# Substitutions in a nanobody designed against an archaeal DUF2283 protein

The target was a DUF2283 domain-containing protein, or possibly one domain of it, from a Candidatus Pacearchaeota archaeon. All structures and binding outcomes here were computed, and none was measured in an assay.

Target sequence: MIKNETFMYDKDLDRLMIFNKLKADEKVYGSVNILNLTLDITTKNRIANIEIRDISEYLKSIDKDPTILNNMNSAKISIVQVRGGFLIQIVLAGLNKIEKIPYTIPTEEKILITA

Starting nanobody: QVQLQESGGGLVQPGGSLRLSCIASGRTDITAVMGWFRQVPGKERTFVSGIRIFSGSTYYVNSVKGRFTISRDRAKNTVYLQMNSLKPEDTAVYYCAAYAYGGEDEYWGQGTQVTVSS

Here is the predicted structure of the unmutated complex.
Amino acid sequence: MIKNETFMYDKDLDRLMIFNKLKADEKVYGSVNILNLTLDITTKNRIANIEIRDISEYLKSIDKDPTILNNMNSAKISIVQVRGGFLIQIVLAGLNKIEKIPYTIPTEEKILITA
Amino acid sequence: QVQLQESGGGLVQPGGSLRLSCIASGRTDITAVMGWFRQVPGKERTFVSGIRIFSGSTYYVNSVKGRFTISRDRAKNTVYLQMNSLKPEDTAVYYCAAYAYGGEDEYWGQGTQVTVSS
Repeated sequence: MIKNETFMYDKDLDRLMIFNKLKADEKVYGSVNILNLTLDITTKNRIANIEIRDISEYLKSIDKDPTILNNMNSAKISIVQVRGGFLIQIVLAGLNKIEKIPYTIPTEEKILITA
Repeated sequence: QVQLQESGGGLVQPGGSLRLSCIASGRTDITAVMGWFRQVPGKERTFVSGIRIFSGSTYYVNSVKGRFTISRDRAKNTVYLQMNSLKPEDTAVYYCAAYAYGGEDEYWGQGTQVTVSS
């Protein structure tokens, strides 16, 4: 599991980006768009950048506190390979608060994805 | 390094149209997002529009939605901004920007003047 704490929240667009730098000889070859999430997949089976659109509205819709977006000091992802896809959990942390946003990504089997 | 070259600015009447182009060269394979910012003298650059290069997803500031269209041609390493229904408040220097994966490296063009005046 790779931890990535580099992120940006754009309040005007209501968009959270979680950044992941490409490694040497690594290229993006695919993209996944599911619900309000878009991510790029690399030739090393990693997730490069994650974009989450309408995130304050999405947090409300799953009964999470959108005010965490105003005071974040950490945005991380974790990935678990499951049958038929993988589970991404976006973990937002700010002063005295943690919110977790799960996404299940369906794929064909035998794809191993790391962050 | 990524180098950016803008073109397409000019003088146009209110209600008119312009198409800006931005050609990227160098390490274009590391570029995650390209887009346009604009700057009025004495103010900071402000976001106009962006496009995620691989997926094609687009973003717009509210004041240009429905009037401006960003697009890209990956084979030519070029991003376009079609500006329709131009207003005097769109007058600015327009800068192309590119952002590498990882969020730290940003690259800028030299800017192109857009003037909307009757």

Numbering runs sequentially along each chain, without an antibody scheme. The nanobody sat mainly against the target's strands. From CDR2, R52 formed a salt bridge with target D40, F54 covered target V28 through S31, and Y59 lay against target R15 while hydrogen bonding to target E51. From CDR3, Y101 nestled among target L22, V28, A48 and N49 and hydrogen bonded to target D40. Framework F47 rested on the target's helical L13.

Each design was compared with the parent sequence, meaning the best one up to that point.

## S to V at position 55 and G to V at position 103

The predicted effect of this pair on target engagement was a reduction relative to the parent sequence. Binder S55 in CDR2 had grazed target S31 and T38, and G103 in CDR3 had grazed target F19. The variant could not be placed reliably, so the cause was unclear, though branched valines may have restricted the loops. Neither was kept.

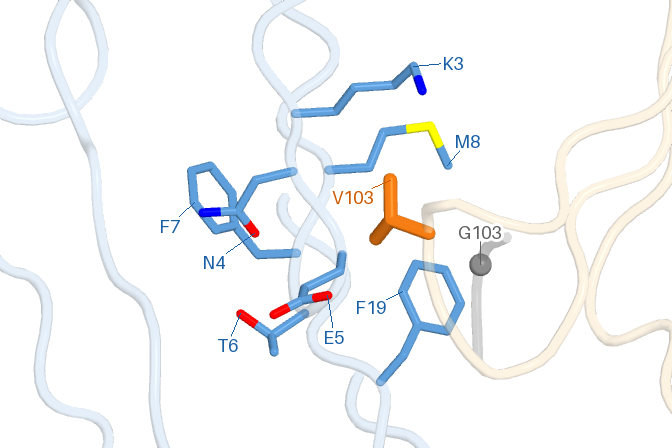
G to V at binder position 103 near target K3 through M8 and F19, with the old side chain gray, the new one orange and target residues blue. Here and below, any dashes link polar atoms that lie close in one sampled model; the text goes by what most predictions agree on, which may be fewer bonds.

## V to Y at position 33 and F to H at position 54

According to the model, these substitutions probably left the binder holding the target more tightly. In CDR1, V33 had made no steady contact, whereas the longer Y33 reached target M17. In CDR2, H54 kept target V28 but gave up the phenylalanine's contacts with target Y29, G30 and S31. A ring against methionine plausibly outweighed that loss, although neither change was tested alone. Both entered the parent sequence.

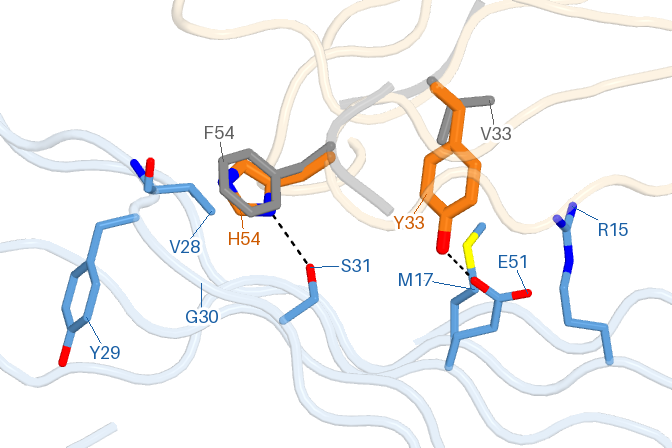
V to Y at binder position 33 and F to H at position 54, with target R15, M17, V28 through S31 and E51.

## Y to W at position 59 and G to K at position 102

In this variant, interaction with the target was predicted to be strongly disfavoured. Binder Y59 had touched target R15, E51 and R53, hydrogen bonding to E51, while the backbone of CDR3 G102 had bonded to target N49. No dependable pose emerged. Tryptophan lacks the hydroxyl and lysine could have crowded the loop, so either might have been responsible. The pair was dropped.

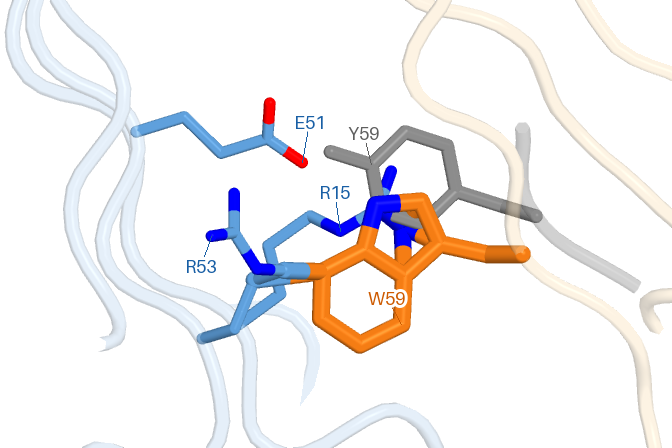
Y to W at binder position 59, beside target R15, E51 and R53.

## Y to V at position 33 and R to T at position 52

Taking these two together, the prediction was that they hurt binding. The pose shifted, with binder V33 meeting target M8, M17 and F19, and T52 touching target M17. Gone were the arginine's salt bridges to target D40 and E51 and its hydrogen bond to the target N49 backbone.

Binder F47 moved from target L13 to M1, and binder G102 lost its hydrogen bond. New bonds from binder S57 and T58 to target E51 and R15 apparently did not compensate. My inference was that the arginine had helped fix the pose, although undoing Y33 may also have cost something. The parent sequence stood.

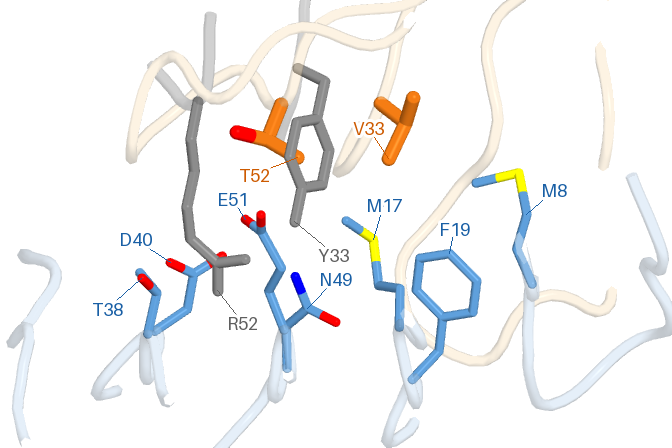
R to T at binder position 52 and Y to V at position 33, with target M8, M17, F19, D40 and E51.

## Y to L at position 59 and Y to T at position 101

Against the parent sequence, this design was predicted to be a much poorer binder, and its placement was uncertain. It removed the hydroxyls that had bonded to target E51 and D40. Threonine was also probably too short to fill the space that binder Y101 had occupied among target L22, V28 and A48. Neither substitution was retained.

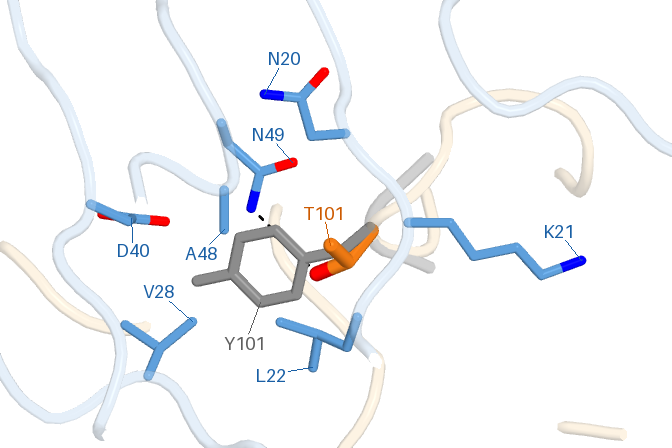
Y to T at binder position 101, among target L22, V28, D40, A48 and N49.

## Y to R at position 33 and G to M at position 103

Computed target engagement fell with this pair. Binder R33 still touched target M17 but brought a positive charge close to target R15. Binder M103 spread over target K3, E5, T6, F7 and F19, yet the glycine's backbone hydrogen bond to target K3 was lost. Repulsion or the missing bond may have outweighed the extra packing, and both changes were discarded.

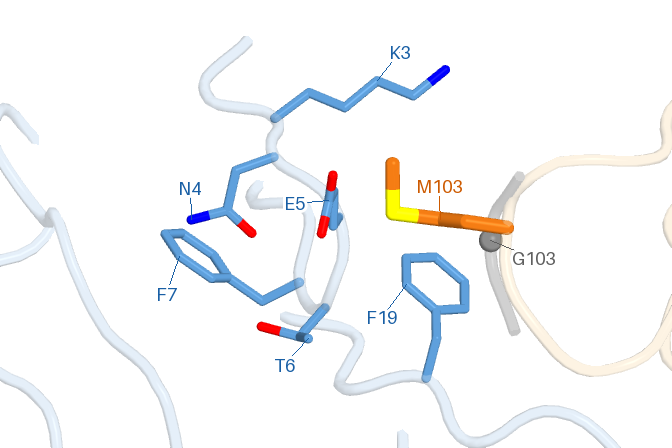
G to M at binder position 103, alongside target K3 through F7 and F19.

## R to N at position 52 and Y to H at position 59

These changes probably left the binder gripping far less tightly, the model suggested, and it found no convincing pose. Both original CDR2 residues had engaged target E51. Neutral asparagine could not reproduce the arginine's salt bridges there or at target D40, and histidine has less reach than tyrosine. The parent sequence was unchanged.

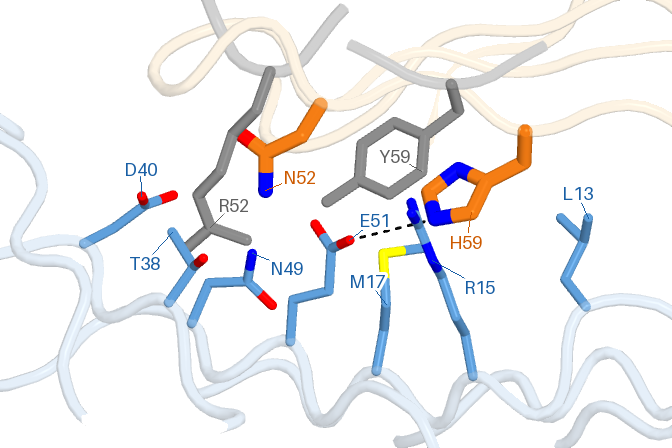
R to N at binder position 52 and Y to H at position 59, near target R15, D40, N49 and E51.

## S to D at position 55 and Y to H at position 59

Under this variant, the modelled interaction was heavily disfavoured, with no reliable placement. Binder S55 had only brushed target S31, N33 and T38, none of which offers aspartate a positive partner. Histidine again replaced the tyrosine that bonded to target E51. It had now appeared in two poor designs, but never alone. This pair was also set aside.

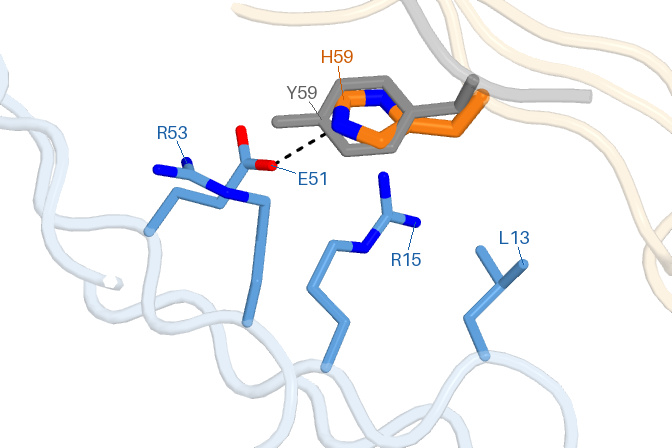
Y to H at binder position 59, with target L13, R15, E51 and R53.

## H to E at position 54 and G to W at position 102

As for this pair, it was predicted to hurt binding badly. Binder H54 had leaned on target V28, a hydrophobic partner ill suited to glutamate. A bulky tryptophan might also have disrupted the backbone bond from binder G102 to target N49. Without a trustworthy pose, both explanations stayed tentative, and neither substitution was kept.

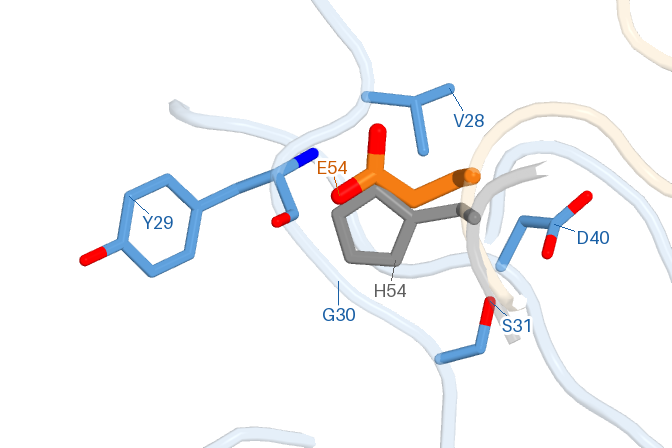
H to E at binder position 54, near target V28 through S31 and D40.

## I to S at position 30 and E to M at position 106

Compared with the parent sequence, this one was predicted to be a poorer binder. Position 30 in CDR1 only skimmed target L22 with either residue, and position 106 in CDR3 had no steady contact before or after. Binder E104 even gained a salt bridge to target K21, so the contacts did not explain the decline. Both changes were dropped.

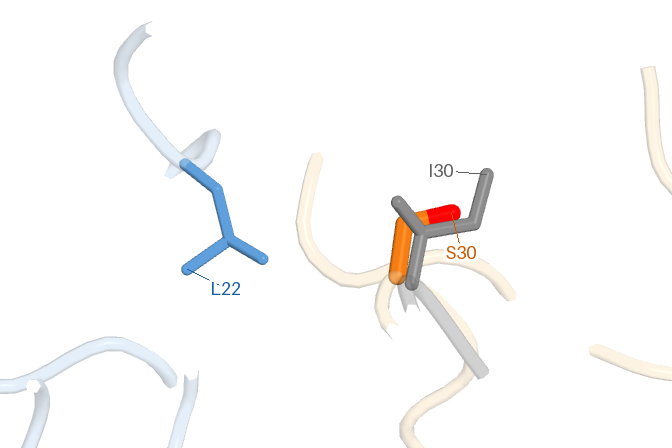
I to S at binder position 30, next to target L22.

## A to L at position 32 and Y to D at position 59

The predicted effect on target engagement was an improvement over the parent sequence. In CDR1, A32 had hardly reached target N49, while L32 settled against both N49 and target F19. Binder D59 exchanged the tyrosine's hydrogen bond for salt bridges with target R15 and R53 and touched target L13, despite lying near the like-charged target E51.

Nearby, binder Y33 gained a hydrogen bond to target R15, binder R52 switched its bond from the backbone of target N49 to the side chain, and binder G102 lost its bond to N49. Added packing and complementary charge could each have helped. Both substitutions were carried forward.

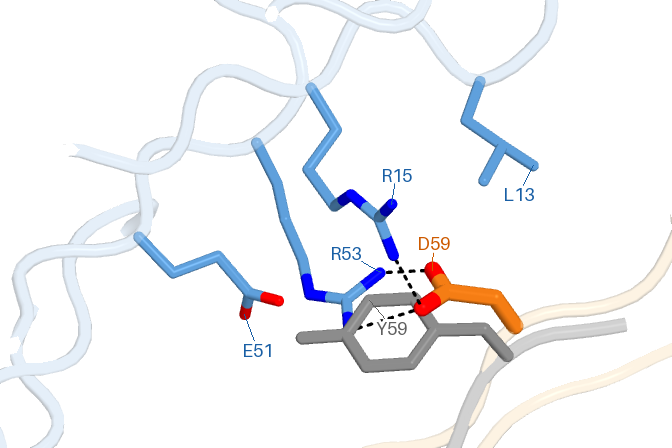
Y to D at binder position 59, among target L13, R15, E51 and R53.

## R to Y at position 52 and S to G at position 57

With these substitutions, predicted binding was probably far looser, and the model could not settle on a pose. Tyrosine removed the charge that had paired binder R52 with target D40 and E51. Binder S57 had made only glancing contact with target N33, T38, E51 and R53, though glycine might have loosened CDR2. The parent sequence stayed.

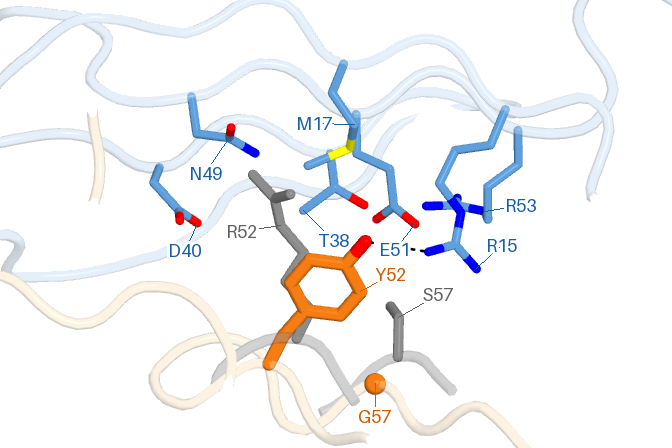
R to Y at binder position 52 and S to G at position 57, with target T38, D40, N49, E51 and R53.

## H to N at position 54 and E to Y at position 104

For this variant, interaction was computed to be sharply disfavoured, with no credible pose. Asparagine offered target V28 less surface than the histidine ring had. In CDR3, tyrosine removed the awkward proximity of binder E104 to target E5, but also its salt bridge with target K21. Which change mattered was unresolved, and neither was adopted.

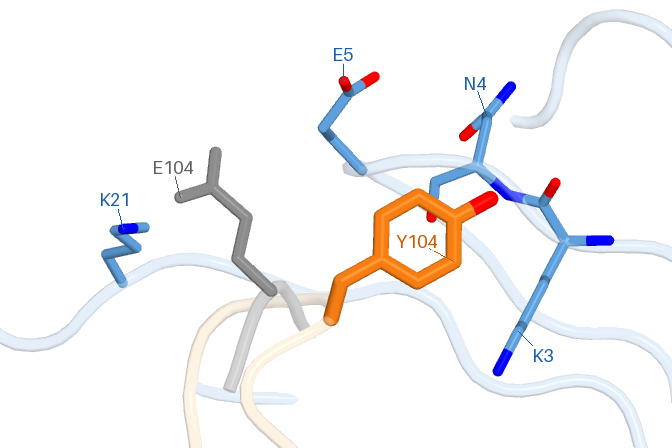
E to Y at binder position 104, near target K3, N4, E5 and K21.

## I to V at position 30 and S to F at position 55

Turning to this pair, the model predicted severe harm to binding and gave no firm placement. Binder I30 had only grazed target L22, and valine was a modest trim. Phenylalanine seemed the likelier culprit, putting a large ring where binder S55 had skirted the polar target S31, N33 and T38. Both were discarded.

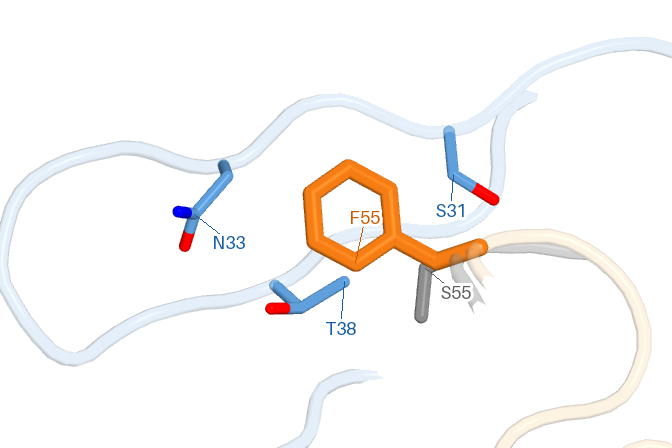
S to F at binder position 55, beside target S31, N33 and T38.

## R to Q at position 52 and D to Y at position 59

Set against the parent sequence, this was predicted to be a far poorer binder, without a reliable pose. It removed the binder's charged partners for target D40 and E51 and for target R15 and R53. Since Y59 had been accommodated in earlier parents, suspicion fell more on glutamine, though it was not isolated. Neither was retained.

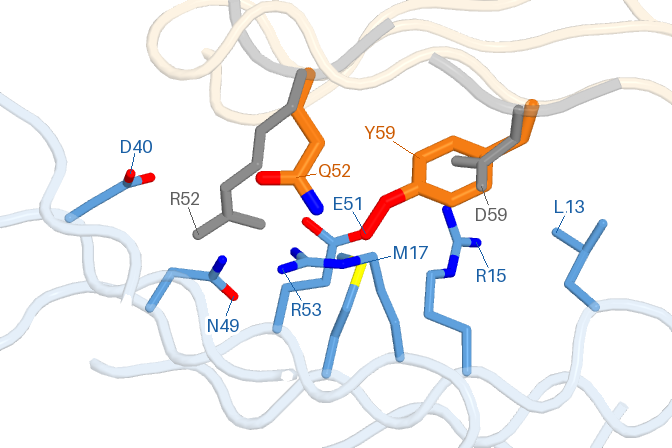
R to Q at binder position 52 and D to Y at position 59, with target R15, D40, E51 and R53.

## D to Q at position 59 and Y to S at position 101

Modelled target engagement dropped steeply with these substitutions, and the pose was uncertain. Glutamine could not keep the aspartate's salt bridges to target R15 and R53. Serine retained a hydroxyl, but presumably could neither reach target D40 nor cover target L22, V28 and A48 as binder Y101 had. The parent sequence was kept.

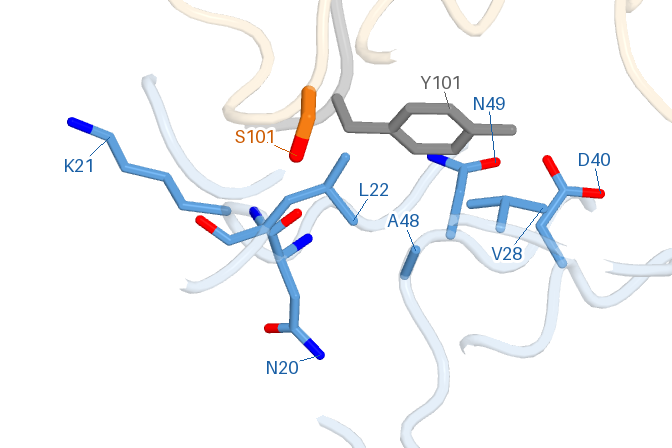
Y to S at binder position 101, laid onto the earlier design's pose, with target L22, V28, D40, A48 and N49.

## I to L at position 30 and A to G at position 100

By the prediction, this pair probably left the binder holding on much more tightly. Binder L30 still only brushed target L22, and G100 in CDR3, like the alanine, only brushed target F19. Elsewhere, binder Y99 gained contact with target M8, while binder E104 lost its salt bridge to target K21. Glycine may have let CDR3 settle differently, but the contacts did not account for so large a gain. Both substitutions were kept.

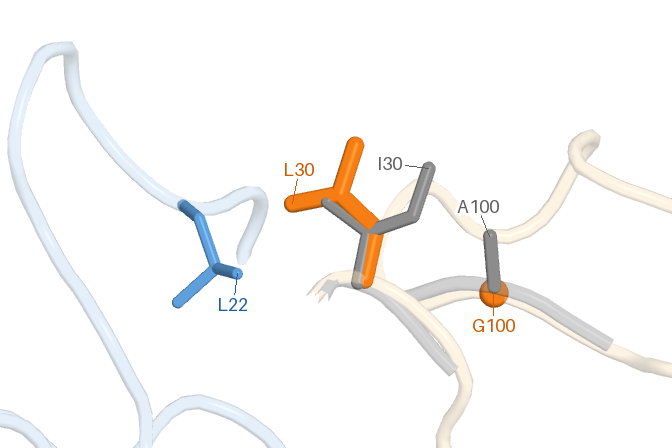
I to L at binder position 30 and A to G at position 100, with target L22.

## The resulting nanobody and what the target wants

That last design was the best overall, with a confidently modelled interface and predicted binding far better than the start. It carried L30, L32, Y33, H54, D59 and G100.

Final nanobody: QVQLQESGGGLVQPGGSLRLSCIASGRTDLTLYMGWFRQVPGKERTFVSGIRIHSGSTDYVNSVKGRFTISRDRAKNTVYLQMNSLKPEDTAVYYCAAYGYGGEDEYWGQGTQVTVSS

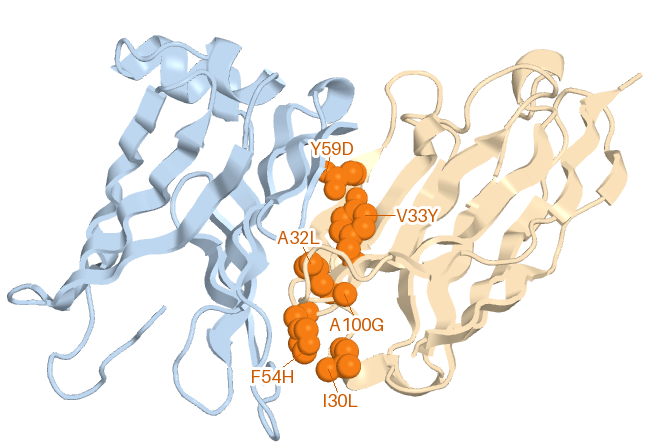
The final complex, with the target pale blue, the binder pale orange and side chains that differ from the start as orange spheres.

Because substitutions came in pairs, the lessons for individual positions are inferences. The predictions favoured arginine at binder position 52, pairing with target D40, and tyrosine at 101, bonding to the same aspartate while covering target L22, V28 and A48. Every design replacing either fared worse. At binder position 59, they favoured aspartate facing target R15, with tyrosine also workable earlier.

Around that core, the predictions favoured leucine at binder position 32 against target F19, tyrosine at 33 against target M17 and R15, and a ring at 54 against target V28. Binder F47 and Y99 covered target L13 and M8, and binder E106 ended up paired with target K3. Leucine at binder position 30 and glycine at 100 were favoured together, despite little direct contact.

The predictions argued against a positive charge at binder position 33 near target R15, against replacing the binder's small S55, G102 and G103 with larger residues, and against assuming that more contact means better binding.